Researcher: The target is a phage tail assembly chaperone from Halomonas, or possibly one domain of it: MAARKNPEAHNLRQELLQPLAGYRHKEVPVPTSKRKVIVREPGADDWLEWQARLQAVAGEEVSEDNSDAVSERISRLDDHTPEAAMLVRVLIDPQTYDRIFSDEDVDSVAASWGPVYGRFLNAAFELAGLTTATPVEDAKKN

The starting design is a 65-residue minibinder: KISIRQVLFYALYFNKKFKDFKDEEDIVFGYPEVLIFYLGNDNPTPKDVKEFLEKKYKEYKKKRK

Modelled complex:
């Protein structure tokens, strides 16, 4: 059993090592168990990774002339790699504060994609909306 | 009905379009904003999403002055 550490050093160590530092986050229940996960909002590097993955599945140079056609084509793809690439970065173990999945798990997570992973990812996206300080215009249309 | 993937794809398209007008390093613009727009509007069209993103880009540029 580990001895109690210096409280001041322990708190600073937690702040510096904690992957949640500076991110909005929340606990989300796992429907098939009594456990919970933490989801955090995506950061800039996470959005860049997602962007690269989505561009890869889009496959072609996108222009104004073909953007809707590409949009419809990717909507039909049964390939969740872009979503998985984001989820593995934002899904955190509430006990250890470490990522539950690593970047090497992206293909496995994509292959196992279902409503539960979708729910976790949507929770992370909702947190992102809270951090922009740009309101939705309260459901107003452009 | 367009999906979250499609909405984020339009943000990708606009990030590439906006990058062509900028001299700055890689920035990521519009992803949280378009998600809020999508979640707050019932079944927006591709046109609605594109108009929203263009509006937010113009607002973003004004604030950077």
């Amino acid at each position: 059993m580990a001895a109690r550490k210096n409280p001041e050093a322990h708190n600073l160590r937690q702040e510096l090592l904690q992957p949640l530092a500076g991110y909005r986050h929340k606990e989300v229940p796992v429907p098939t168990s009594k456990r919970k996960v933490i989801v955090r909002e995506p950061g800039a590097d996470d959005w860049l990774e997602w962007q690269a993955r989505l561009q890869a599945v889009a496959g072609e140079e996108v222009s104004e002339d073909n953007s809707d056609a590409v949009s419809e084509r990717i909507s039909r793809l049964d390939d969740h790699t872009p979503e998985a690439a984001m989820l593995v970065r934002v899904l955190i173990d509430p006990q250890t504060y470490d990522r539950i999945f690593s970047d090497e798990d992206v293909d496995s997570v994509a292959a196992s994609w279902g409503p539960v992973y979708g729910r976790f990812l949507n929770a992370a996206f909702e947190l992102a909306g809270l951090t922009t300080a740009t309101p939705v215009e309260d459901a107003k249309k452009n | 009905k367009i999906s979250i993937r499609q909405v984020l794809f339009y943000a990708l398209y606009f990030n590439k379009k906006f990058k062509d007008f900028k001299d700055e390093e890689d920035i990521v613009f519009g992803y949280p904003e378009v998600l809020i727009f999508y979640l707050g509007n019932d079944n927006p069209t591709p046109k609605d999403v594109k108009e929203f993103l263009e509006k937010k880009y113009k607002e973003y540029k004004k604030k950077r002055k």

Where do they meet?

Modeller: The structures and all effects on binding here are a prediction model's presumably reasonable guesses, not measurements. The binder's first two helices cover a largely helical, hydrophobic site that includes the target's Trp47, Trp50, Leu54, Ile74 and Phe125. Binder Arg5 forms a salt bridge with target Glu83, and binder Lys50, in helix 3, forms another with target Asp68.

Researcher: What does the mutation F37M do?

Modeller: Binder Phe37, in helix 2, has no steady target contact. With methionine, predicted binding is weaker, so the starting design remains the current lead. Met37 makes no lasting contact either, but the pose shifts, suggesting that the ring helps support the binder's shape.

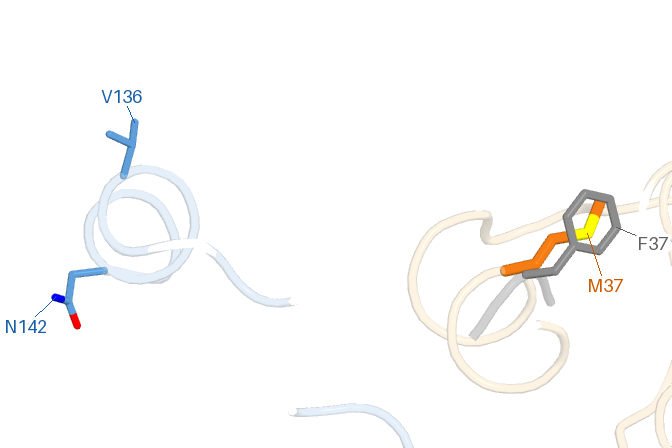
F37M near target Val136 and Asn142, with the old side chain gray, the new one orange and target residues blue. The close-ups each come from a single predicted structure, whose polar contacts are dashed; the text counts only contacts that most of the models share.

Researcher: And F37G, removing that side chain altogether?

Modeller: It underperforms the current lead in silico and is dropped. No reliable pose emerges; glycine may loosen the helix.

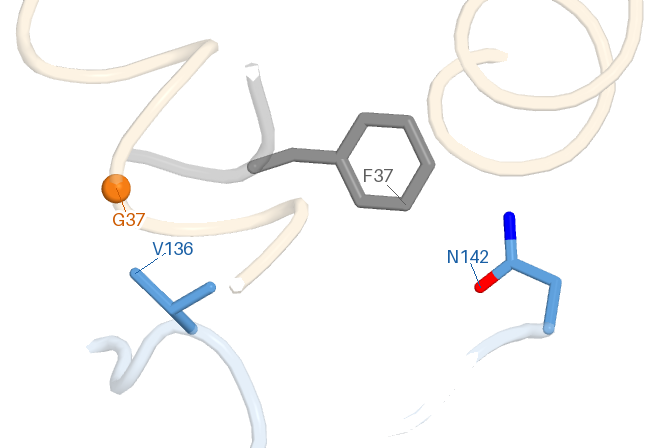
F37G laid onto the earlier design's pose, with target Val136 and Asn142.

Researcher: What about L39F?

Modeller: Binder Leu39, in helix 2, only grazes target Glu126. Computed binding goes up, and this becomes the current lead. Phe39 rests against target Phe125 and Glu126, so the larger ring probably extends the hydrophobic interface. Elsewhere, binder Ile27 reaches target Leu48, while binder Gln6 and Lys50 lose some hydrogen bonding.

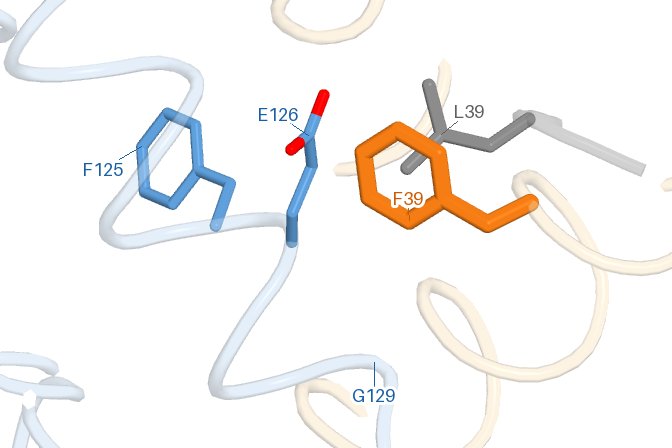
L39F with target Phe125, Glu126 and Gly129.

Researcher: How does V34A fare on top of that?

Modeller: Binder Val34, also in helix 2, has no regular partner on the target. The variant scores above the current lead and is carried forward. Ala34 has no partner either, so contacts don't explain the gain, though alanine's greater preference for helices might.

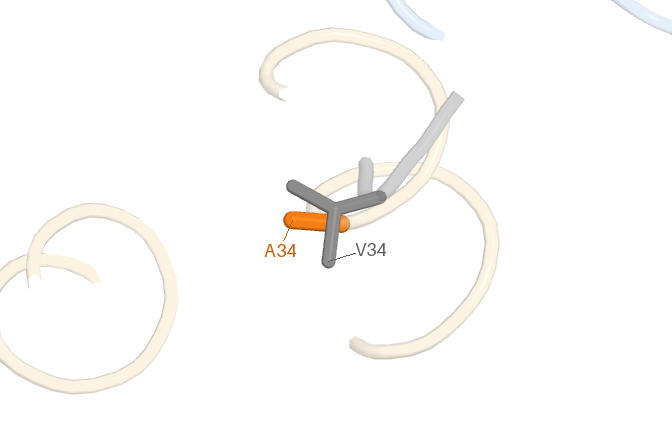
V34A, with no target residue close enough to draw.

Researcher: What happens with R5A?

Modeller: Binder Arg5, in helix 1, lies against target Leu54 and Ile74, hydrogen-bonds to the target backbone at Ile74 and Asp79, and pairs with Glu83. Predicted binding is far weaker with alanine, so arginine stays. Ala5 merely brushes the target's Leu54, Ile74 and Glu83. The site apparently needs arginine's reach, charge and hydrogen-bond donors, which a methyl group cannot supply.

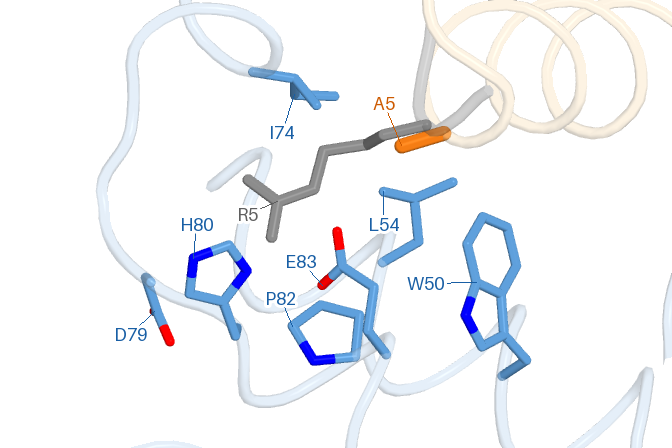
R5A with target residues including Leu54, Ile74, Asp79 and Glu83.

Researcher: And L8P, in the same helix?

Modeller: Binder Leu8 nestles among target Trp47, Trp50 and Phe125. By the model, the variant is far less likely to bind, and it is discarded. Its placement is too uncertain for contacts to be read. Proline lacks a backbone amide hydrogen and probably disrupts the helix.

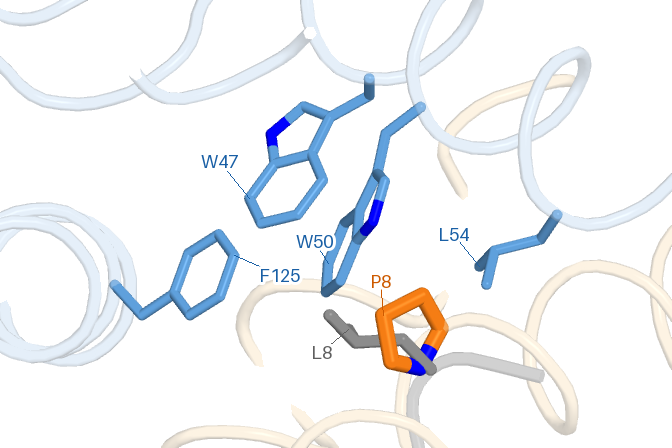
L8P with target Trp47, Trp50, Leu54 and Phe125.

Researcher: What does Y31M change?

Modeller: Binder Tyr31, in helix 2, leans on target Trp47 and hydrogen-bonds to target Gln51. Computed binding goes down sharply, so tyrosine is retained. Methionine still meets Trp47 but loses the hydrogen bond, and binder Tyr13 loses touch with target Glu64 and Ser67. The ring, the hydroxyl or both may matter; this step cannot separate them.

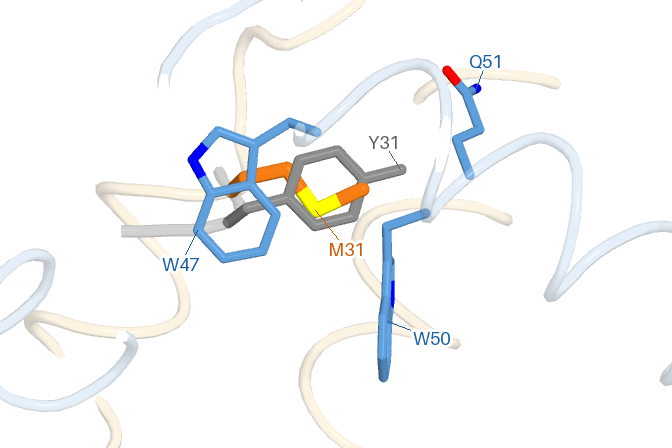
Y31M with target Trp47, Trp50 and Gln51.

Researcher: What about L8F, replacing the leucine that sits among the target's aromatic rings?

Modeller: It scores far below the current lead and is set aside. Phe8 keeps the target's Trp47, Trp50 and Phe125 and adds Leu54, which binder Arg5 no longer touches. The bulkier ring may crowd a space that leucine already fills.

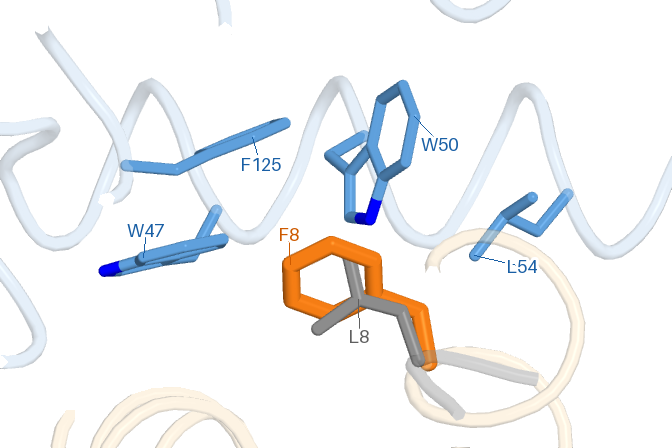
L8F with target Trp47, Trp50, Leu54 and Phe125.

Researcher: And P32N?

Modeller: Binder Pro32, in helix 2, skims target Ala128 and Gly129. Predicted binding is far stronger with asparagine, making this the current lead. Asn32 itself only lightly meets target Trp47, Ala128 and Thr131, but binder Val28 now reaches target Gly43, and binder Tyr31 settles against target Trp50. Removing proline plausibly lets the helix seat these neighbours better.

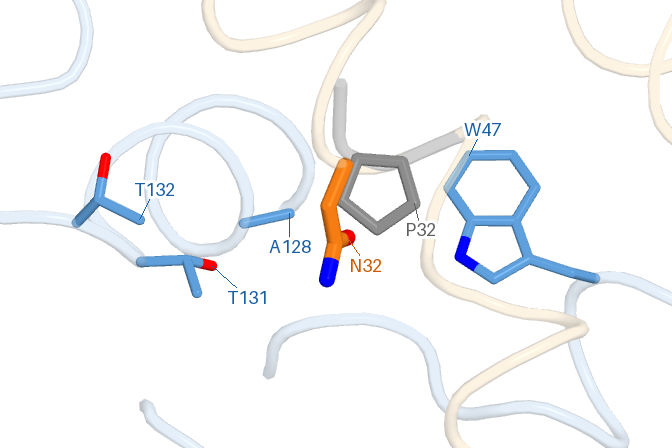
P32N with target Trp47, Ala128, Thr131 and Thr132.

Researcher: What comes of G40E?

Modeller: Binder Gly40, in helix 2, makes no sustained target contact. Computed binding is about the same, and the mutation is not kept. Glu40 finds no partner either, which may be why the added charge matters little.

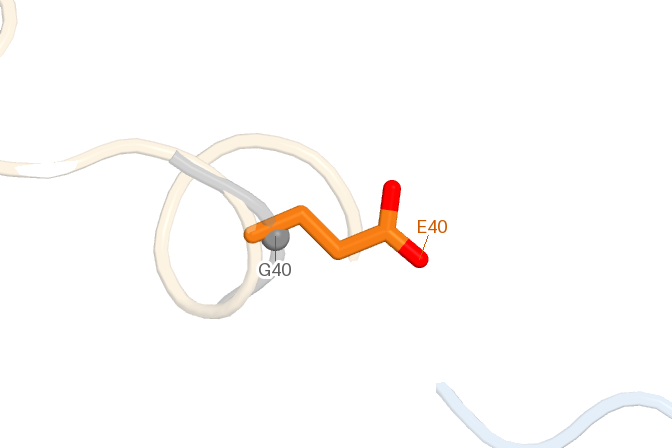
G40E, with no target residue within drawing range.

Researcher: How about K55N?

Modeller: Binder Lys55 sits in helix 3 without consistently touching the target. The variant scores about level with the current lead, which stands. Asn55 likewise stays out of the interface.

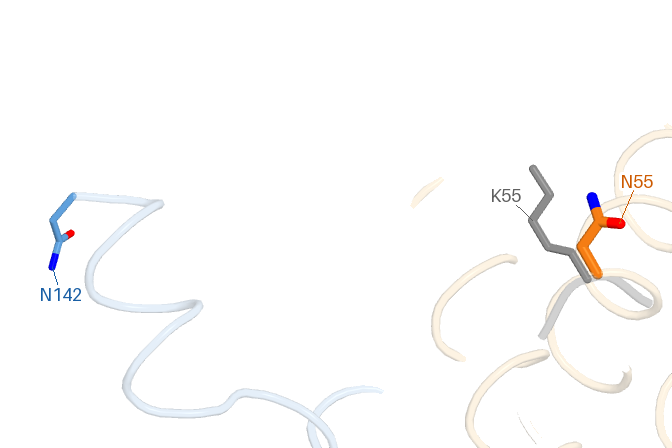
K55N with target Asn142.

Researcher: What does adding a hydroxyl through F39Y do?

Modeller: Binder Phe39 lies against target Phe125 and Glu126. Predicted binding is essentially unchanged, so phenylalanine stays. Tyr39 keeps those partners, adds target Gly129 and Leu130, and hydrogen-bonds to the backbone of target Asn122. The cost of taking the hydroxyl out of water may offset these gains.

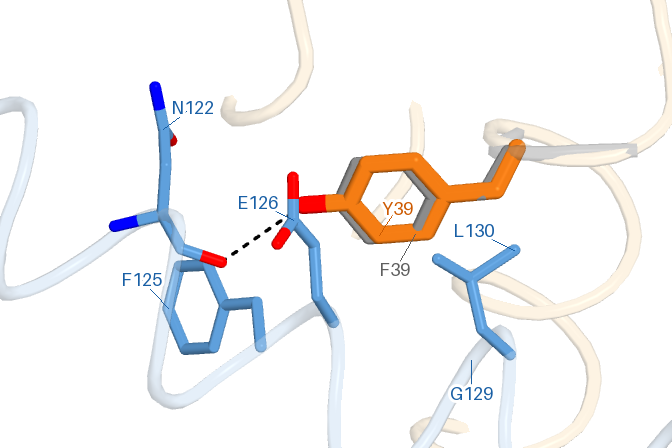
F39Y with target Asn122, Phe125, Glu126, Gly129 and Leu130.

Researcher: And I27F?

Modeller: Binder Ile27, in helix 2, touches target Ala44 and Leu48. This step underperforms in silico and is not adopted. Phe27 also reaches target Trp47 and Gln51, but binder Leu12 loses target Gln55, and binder Val28 loses target Gly43. The extra bulk may nudge neighbouring contacts apart.

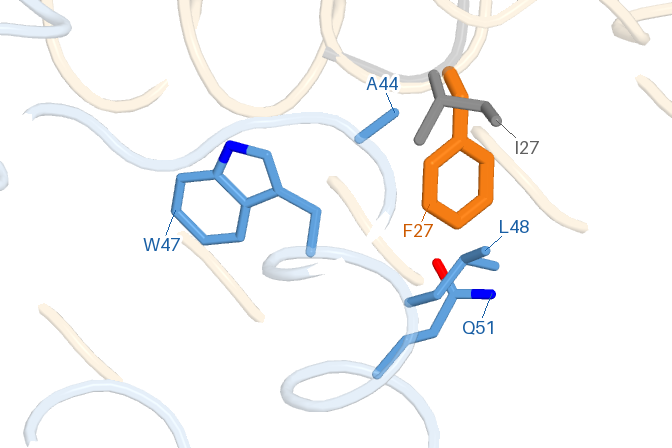
I27F with target Ala44, Trp47, Leu48 and Gln51.

Researcher: What about K55T, at that helix 3 lysine outside the interface?

Modeller: Computed binding hardly moves, and lysine remains. Thr55 makes no steady contact, consistent with a tolerant position.

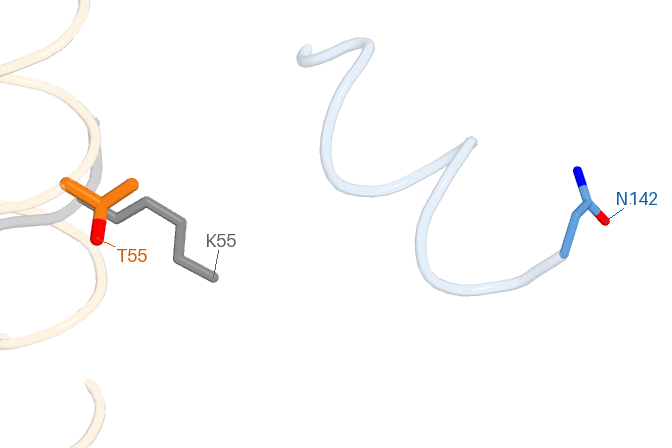
K55T with target Asn142.

Researcher: How does E59H fare?

Modeller: Binder Glu59, also in helix 3, has no persistent target contact. The variant scores far below the current lead and is dropped. His59 has none either, yet the pose shifts: binder Gln6 loses its hydrogen bond to the backbone of target Ser71, and binder Tyr13 leaves target Glu64 and Ser67. The effect looks indirect, and the contacts don't reveal its cause.

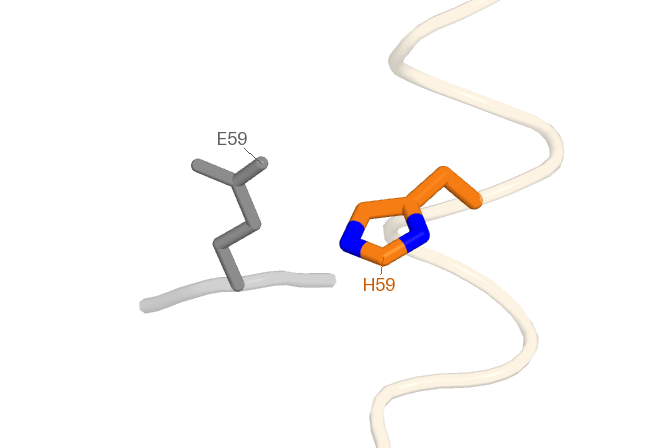
E59H, with the old binder laid onto the new pose and no target residue near enough to draw.

Researcher: And L8M, at the leucine facing target Trp47, Trp50 and Phe125?

Modeller: Predicted binding is far weaker, so leucine stays. Met8 keeps the tryptophans but loses Phe125. Taken with proline and phenylalanine, this suggests the position needs both an intact helix and leucine's compact, branched shape.

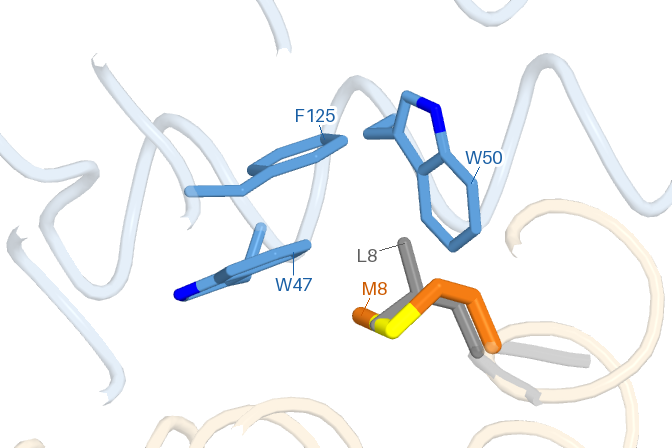
L8M with target Trp47, Trp50 and Phe125.

Researcher: Which design comes out best overall?

Modeller: The one carrying L39F, V34A and P32N, which far outperforms the start in silico and has a confidently predicted interface: KISIRQVLFYALYFNKKFKDFKDEEDIVFGYNEALIFYFGNDNPTPKDVKEFLEKKYKEYKKKRK

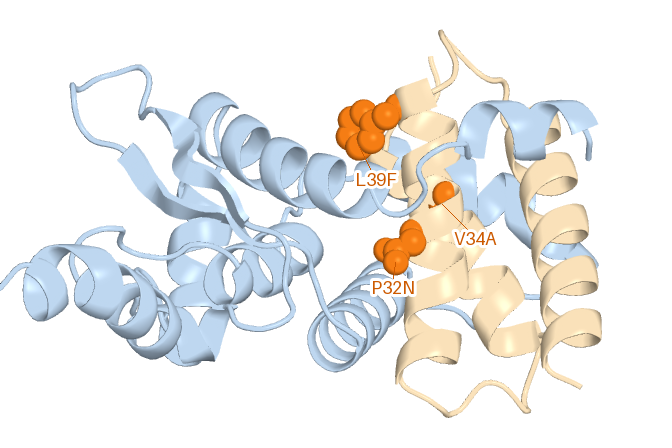
The whole final complex, with the target pale blue, the binder pale orange and the side chains changed by L39F, V34A and P32N as orange spheres.

Researcher: So what does this target want from a binder?

Modeller: In helix 1, the predictions favor arginine at position 5, reaching target Glu83 and nearby backbone, and leucine at 8, fitted among the target's aromatic rings. Binder Phe9, Leu12 and Tyr13 add packing, while Gln6, Tyr10 and helix 3's Lys50 add polar contacts, though no step tests these.

In helix 2, they favor isoleucine over a bulkier ring at 27, tyrosine at 31 against target Trp47 and Gln51, and an aromatic ring at 39 beside target Phe125. They also prefer asparagine to proline at 32 and alanine to valine at 34, probably for the helix's shape.

They argue against trimming binder Arg5, replacing Leu8 or Tyr31, and assuming that extra contacts mean stronger predicted binding. Residues outside the interface need care too: binder positions 40 and 55 tolerate the mutations tried, but the predictions favor keeping Phe37 and Glu59.